The target was a GxxExxY protein from Bacteria candidate phyla.

Target sequence: MRNNQDKILYKELSYKINGILFKVRKELGRYKNEKQYCDAIEEELKKSGIKHEREKIIENPVEGNFFRSKVDFLIEDVIVLEIKAKSFVTNEDYFQARRYLTDLDLKLGIIANMRQYNVLPKRIINSEKPE

Starting minibinder sequence: DEDYLSPAEQQALKKELEALMLRLEKAYAGDEDDPDFEEVQPLYDEFSDYVFYDDNRGIRAAMAKVERLIAKK

Predicted structure:
Amino acid sequence: MRNNQDKILYKELSYKINGILFKVRKELGRYKNEKQYCDAIEEELKKSGIKHEREKIIENPVEGNFFRSKVDFLIEDVIVLEIKAKSFVTNEDYFQARRYLTDLDLKLGIIANMRQYNVLPKRIINSEKPE
Amino acid sequence: DEDYLSPAEQQALKKELEALMLRLEKAYAGDEDDPDFEEVQPLYDEFSDYVFYDDNRGIRAAMAKVERLIAKK
């Protein structure tokens, strides 16, 4: 049931994801690679009983093989989670995540840069997605 | 003249800042006992919006600041 706070899409699930991200960052520090962070995140998702697909391939039959991409995680079939381990998240990363959401017909993505001094996950909302 | 950049040039500029940040981290080695270590850590937050919003003037200022910090070591 929706209420006046539905603007915070998937609030409870997002909170669980953020908790996992902060735990992994605390345990691994800032200087691991993306695979190492994703391995640890997947372990925590499993421990928490959270349904997920890792390295989910996106197929675009209109454009064929040249448009195939993969996301780091699809969580509970509703949230795309992208993990970065670089100095900065960019506007290109944002638009790429927006394209992933459109291709998967989803409303919410989260980009988490595990290299950043304070891990501040960025929410990407696909507001133009039809129901 | 001033800050017109093609999309490819914009991407290259951001990659240059990123490379400078990695060099800066190497210069400071993540040594928690180094008093300059805390000077580097907040820079990621300080520069974050320049990179996210393609603020080229901010990005170039950030690059100049990082270059000075590297040279200081």

All structures and binding outcomes described here were computed, and none was measured.

Round 1 applied Leu17Ala + Glu38Lys + Tyr44Phe to the starting binder, the first parent sequence, and gave a predicted loss. Leu17 in helix 1 had rested against the target's Phe88, and Tyr44 in helix 2 against its Ser87 and Phe88, while Glu38, also in helix 2, had no stable partner. The variant could not be placed reliably on the target. With a side chain shortened, a charge reversed and a hydroxyl removed together, no single edit could be blamed.

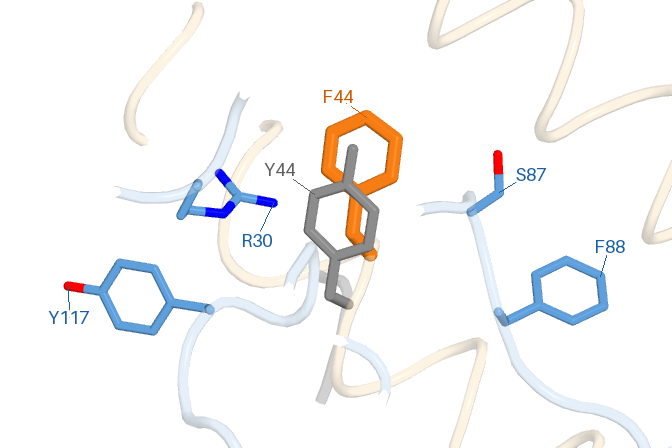
Tyr44Phe is shown with target Arg30, Ser87, Phe88 and Tyr117, with the old side chain gray, the new one orange and target residues blue. In every panel, a dashed line is a polar contact in that particular model; only those that persist from model to model count as bonds in the text.

Round 2 tried Leu17Phe, and the modelled interaction stayed about as strong. The new ring kept leucine's contact with target Phe88, suggesting that either hydrophobic side chain could serve. Elsewhere, binder Phe52 reached target Asn91, but binder Tyr44 left target Ser87 and Phe88, and binder Gln41 lost its hydrogen bond to target Arg30. The edit was not kept.

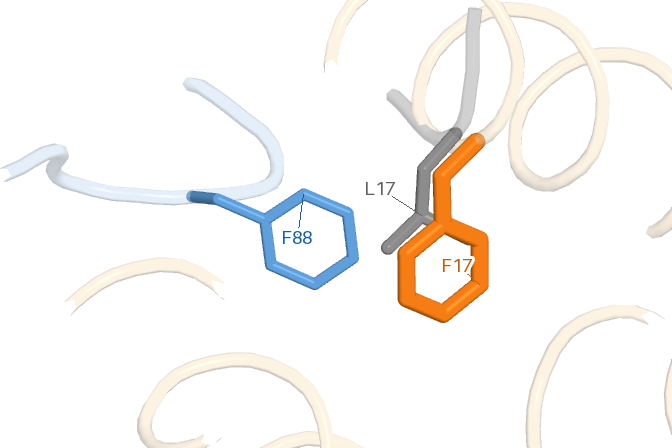
Leu17Phe is shown beside target Phe88.

In round 3, Lys14Leu weakened the modelled interaction. This helix 1 lysine had only grazed the target's Thr90 and Asn91, yet replacing it with a branched, uncharged side chain left no dependable bound arrangement. Such light contacts did not explain the loss.

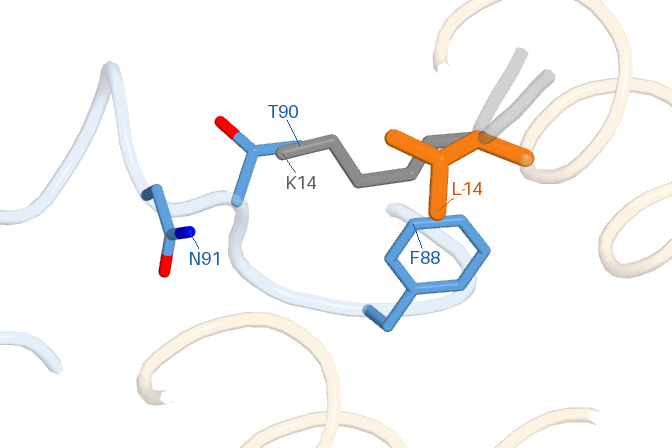
Lys14Leu appears with target Phe88, Thr90 and Asn91.

Leu22Ser, in round 4, made no appreciable difference to predicted binding. Neither the leucine nor the small, polar serine made lasting contact with the target from this helix 1 position, which fitted the neutral result. The parent sequence stayed as it was.

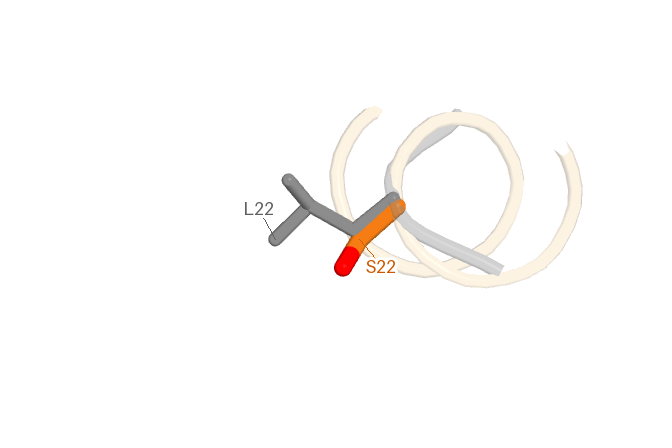
Leu22Ser is shown with the old binder laid onto the new pose and no target residue near enough to draw.

Round 5 tested Phe52His and returned a predicted loss. From helix 2, Phe52 had nestled among the target's Val89, Thr90, Tyr94 and Lys122, but with histidine the binder's placement became uncertain. The smaller, more polar ring was probably a poorer match for a surface offering a valine, an aromatic ring and the hydrocarbon stem of a lysine.

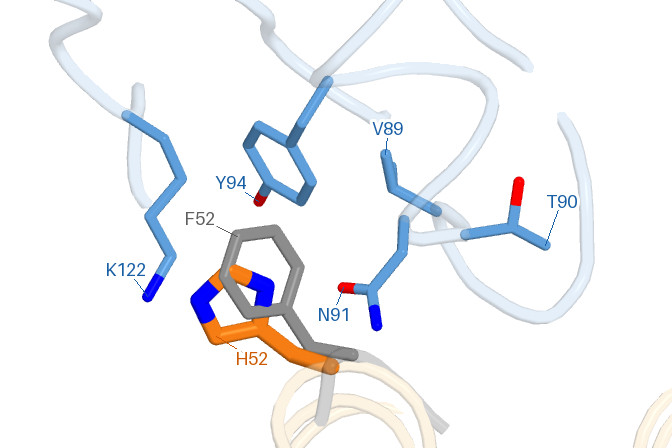
Phe52His is shown among target Val89, Thr90, Asn91, Tyr94 and Lys122.

With Asp45His in round 6, predicted binding held level. The helix 2 aspartate had hydrogen-bonded to target Asn118, whereas histidine found no regular partner. The binder shifted, its Glu25 forming a hydrogen bond to target Tyr31, its Phe37 meeting target Tyr117, and its Phe52 gaining a backbone hydrogen bond with target Asn91. In exchange, Phe52 left target Val89 and Lys122, and binder Gln41 lost its bond to target Arg30. These changes apparently cancelled, and Asp45 was retained.

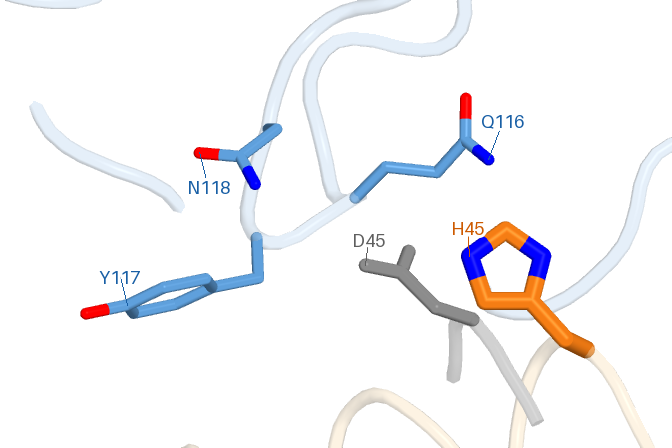
Asp45His appears with target Gln116, Tyr117 and Asn118.

The modelled interaction got weaker with Tyr44Arg in round 7. Tyrosine had lain against target Ser87 and Phe88, and the arginine variant had no convincing fit. A flexible, positively charged side chain presumably could not replace the broad ring that tyrosine presented to this patch.

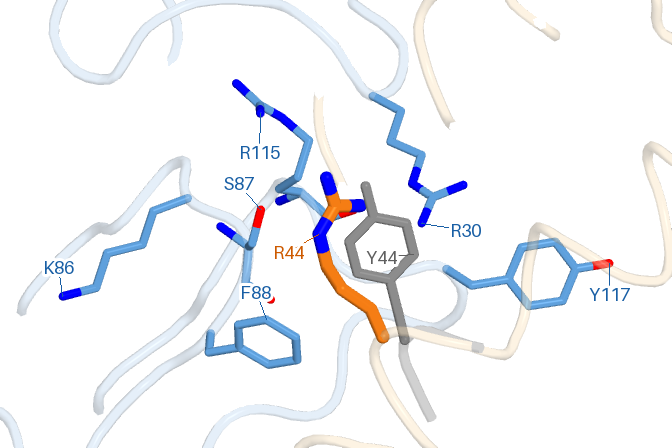
Tyr44Arg is shown with target Arg30, Lys86, Ser87, Phe88, Arg115 and Tyr117.

Round 8 made the edit Phe52Tyr, a predicted loss. Tyrosine preserved the ring that had touched target Val89, Thr90, Tyr94 and Lys122, yet no reliable complex emerged. The added hydroxyl may have crowded the site or been buried without a hydrogen-bond partner, both common hazards of this seemingly mild substitution.

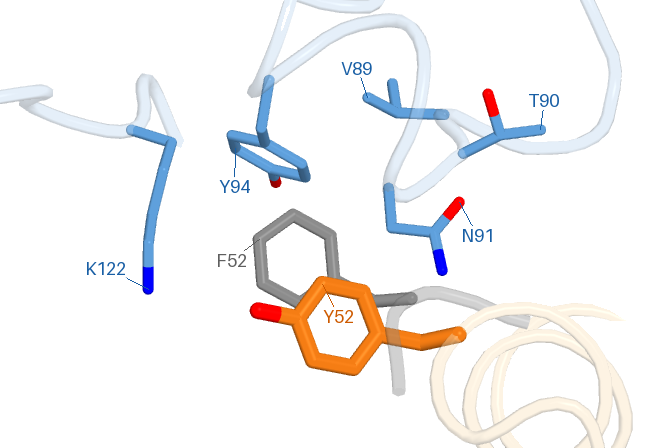
Phe52Tyr appears among target Val89, Thr90, Asn91, Tyr94 and Lys122.

Leu17Arg followed in round 9 and made the modelled interaction weaker. Leucine had offered a nonpolar surface to target Phe88, and with arginine the binding geometry was unresolved. A charged group is costly to withdraw from water, which may have made it a poor neighbour for that ring.

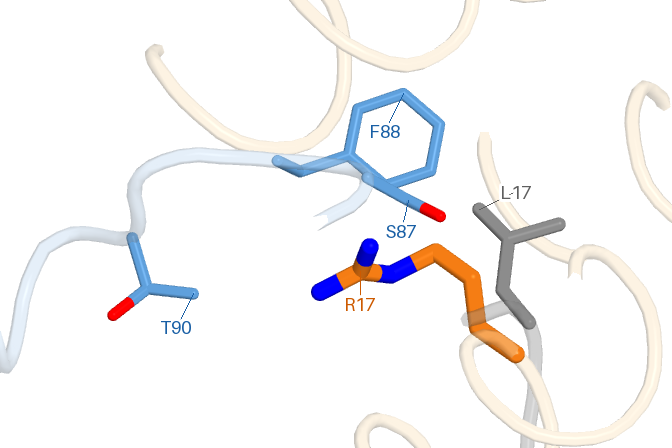
Leu17Arg is laid onto the earlier design's pose beside target Ser87, Phe88 and Thr90.

Round 10 combined Lys14Arg + Glu18Asp + Asp54Leu, for a predicted loss. In the parent sequence, Lys14 had brushed target Thr90 and Asn91, Glu18 in helix 1 had touched target Ser87, and the loop residue Asp54 had met target Asn91. The first two edits kept their charges but altered shape or reach, and the third made an acidic position hydrophobic. The variant lacked a trustworthy placement, and the effects could not be separated.

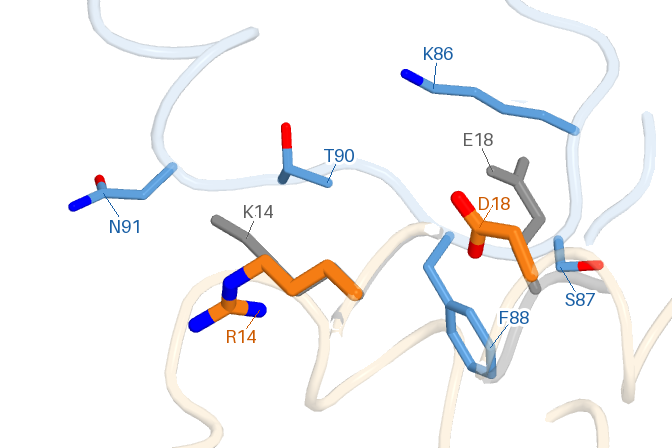
Glu18Asp and Lys14Arg are laid onto the earlier design's pose with target Lys86, Ser87, Phe88, Thr90 and Asn91.

In round 11, Gln41Met left the modelled interaction essentially unchanged. The helix 2 glutamine had hydrogen-bonded to target Arg30 and leaned on target Tyr117. Methionine lay against both without the bond, while salt bridges appeared from binder Lys14 to target Glu92 and from binder Asp36 to target Arg30. These contacts may have compensated, but the edit was not carried forward.

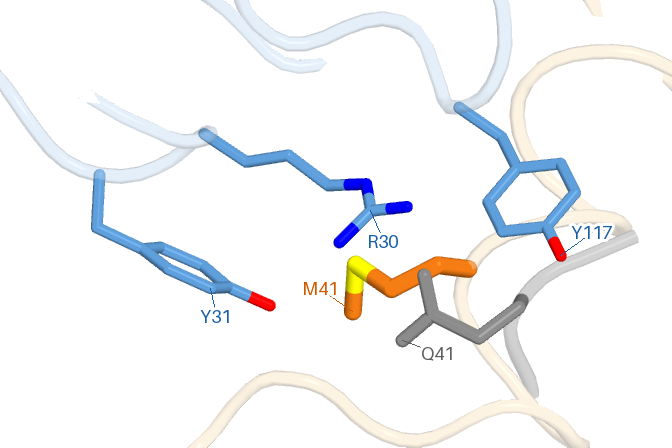
Gln41Met is shown with target Arg30, Tyr31 and Tyr117.

Phe52Asp brought a predicted loss in round 12. A short carboxylate replaced the ring that had sat among target Val89, Thr90, Tyr94 and Lys122, and the binder no longer settled in a credible position. Any attraction to that lysine was apparently insufficient. Together with histidine and tyrosine, aspartate suggested that this site preferred a wholly nonpolar side chain.

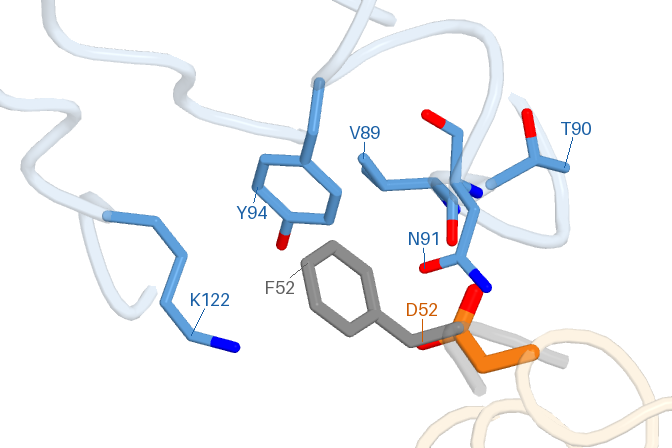
Phe52Asp appears with target Val89, Thr90, Asn91, Tyr94 and Lys122.

Round 13 introduced Leu17Phe + Tyr44Glu + Asp45Ile, and the modelled interaction weakened. The original residues had contacted target Ser87, Phe88 and Asn118 between them, but the variant's contacts could not be assigned with confidence. Because Leu17Phe alone had been neutral, suspicion fell on losing the ring at position 44 or the hydrogen-bonding group at position 45, although the combination itself could have been responsible.

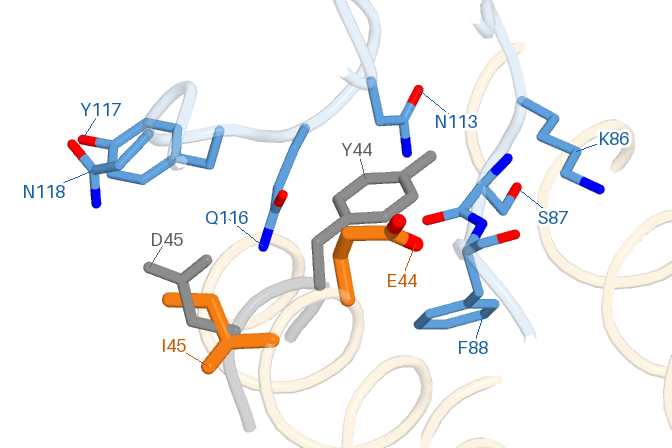
Asp45Ile and Tyr44Glu are laid onto the earlier design's pose with target residues including Ser87, Phe88, Tyr117 and Asn118.

Round 14 tested Leu22Lys and returned a large predicted gain. Leucine had made no persistent contact, and lysine came close to target Arg115, a like charge that would ordinarily repel it. Its own surroundings therefore did not explain the result. Elsewhere, binder Lys14 and Asp36 formed salt bridges with target Glu92 and Arg30, respectively, and binder Pro35 met target Tyr31. These may have helped, though the same bridges had appeared in round 11 without a predicted gain. The variant became the parent sequence.

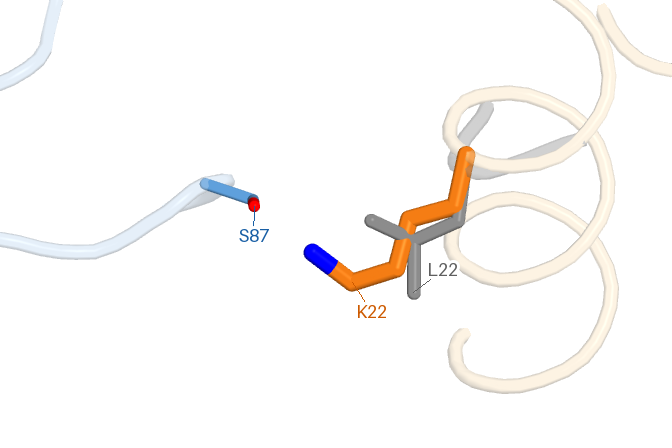
Leu22Lys is shown near target Ser87, with the old binder laid onto the new pose.

Lys14Ile + Leu17Ala + Pro42Met, in round 15, made the modelled interaction stronger. Position 14 traded its salt bridge with target Glu92 for packing against target Asn91, Ala17 gave up leucine's contact with target Phe88, and Met42 in helix 2 touched target Tyr117 as proline had. The binder moved, bringing its Glu18 against target Thr90 and into a hydrogen bond with the Asn91 backbone, while its Glu25 bonded to target Ser87. The recent contacts of binder Pro35 and Asp36 disappeared, as did that of binder Val51 with target Phe88.

All three edits entered the parent sequence, though this round alone could not divide the credit. It did show that Leu17 was dispensable in this setting.

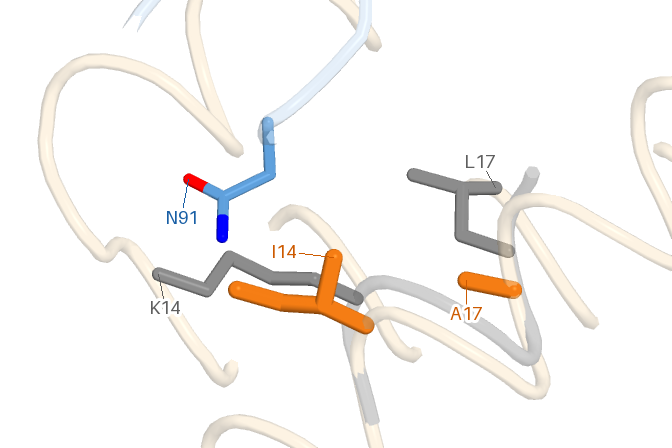
Lys14Ile and Leu17Ala are shown with target Asn91, with the old binder laid onto the new pose.

Round 16 made the reversal Ile14Lys, and the predicted loss was large. Isoleucine had rested on target Asn91, whereas lysine held no contact consistently. The binder shifted again, its Glu18 losing target Thr90 and Asn91 and its Met21 moving from target Phe88 to Asn91. New contacts from binder Glu25 to target Phe88 and binder Glu32 to target Ser87 evidently did not compensate.

This comparison isolated Ile14 as important to the parent sequence, where it stayed. Hydrophobicity alone seemed an insufficient reason, since leucine here had given a predicted loss in round 3. Isoleucine's shape, the accompanying edits or both probably mattered.

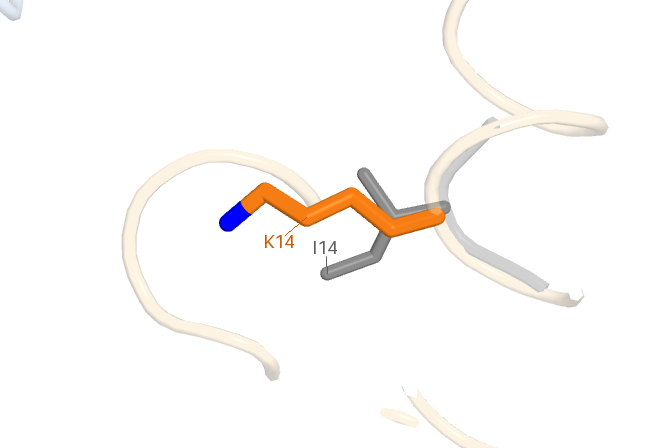
Ile14Lys is shown with the old binder laid onto the new pose and no target residue within drawing range.

In round 17, Val66Ala produced a predicted gain. Neither side chain engaged the target steadily from this helix 3 position, so the contacts offered no explanation. A smaller residue with a greater preference for helices might have benefited the binder's own fold, but that remained conjecture. Ala66 joined the parent sequence.

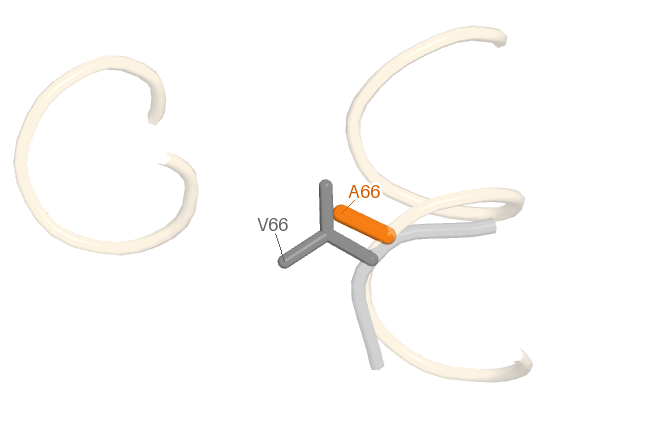
Val66Ala appears with no target residue close enough to draw.

Round 18 tried Met42Leu, with little change in predicted binding. Leucine sat against target Tyr117 just as methionine had, and proline before it, suggesting that this ring accepted several nonpolar shapes. The parent sequence kept Met42.

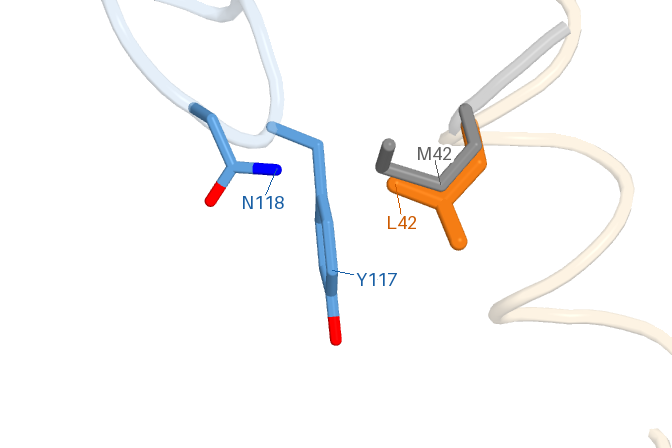
Met42Leu is shown beside target Tyr117 and Asn118.

The best design overall was the round 17 variant, carrying Lys14Ile + Leu17Ala + Leu22Lys + Pro42Met + Val66Ala. Its modelled interaction was far stronger than that of the starting binder, and its interface was predicted with confidence.

Final sequence: DEDYLSPAEQQALIKEAEALMKRLEKAYAGDEDDPDFEEVQMLYDEFSDYVFYDDNRGIRAAMAKAERLIAKK

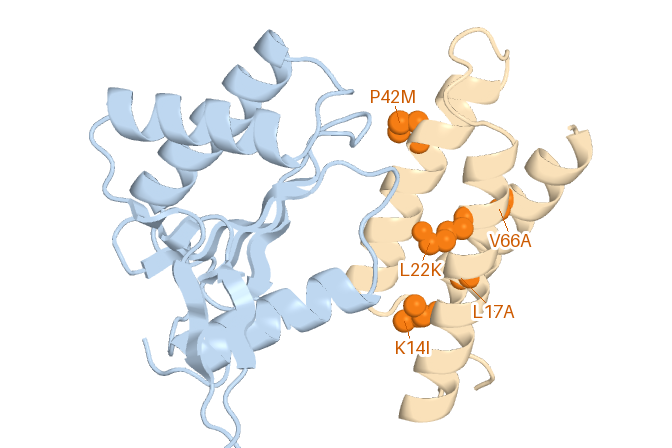
The whole final complex is shown with the target pale blue, the binder pale orange and the side chains that differ from the start as orange spheres.

Taken together, the predictions favored a binder that covered target Phe88 with nonpolar and aromatic surface. In the final design this came from Met21, Tyr44, Phe47 and Lys22, where lysine had fared much better than leucine, while serine had made no difference. They also favored phenylalanine at binder position 52, which finally lay against target Tyr94, Lys122 and Ile124, and, in the later background, isoleucine at position 14 against target Asn91. Binder Val51 added packing on target Asn91 and Tyr94. Either methionine or leucine at position 42 suited target Tyr117, and alanine was preferred to valine at position 66, outside the interface.

Polar side chains completed the modelled interface, although most were never tested singly. Binder Glu25, Glu32, Glu38 and Gln41 hydrogen-bonded to target Ser87, Tyr31, Tyr117 and Arg30, respectively. Binder Glu18, Asp45 and Ser48 bonded to the target's backbone, and binder Asp49 formed a salt bridge with target Lys122.

The choices to avoid, according to the predictions, were histidine, tyrosine or aspartate at binder position 52, a charged replacement for Tyr44 (shown in isolation only for arginine), arginine at position 17 or leucine at position 14 in the starting background, and a return to lysine at position 14 once the binder had shifted.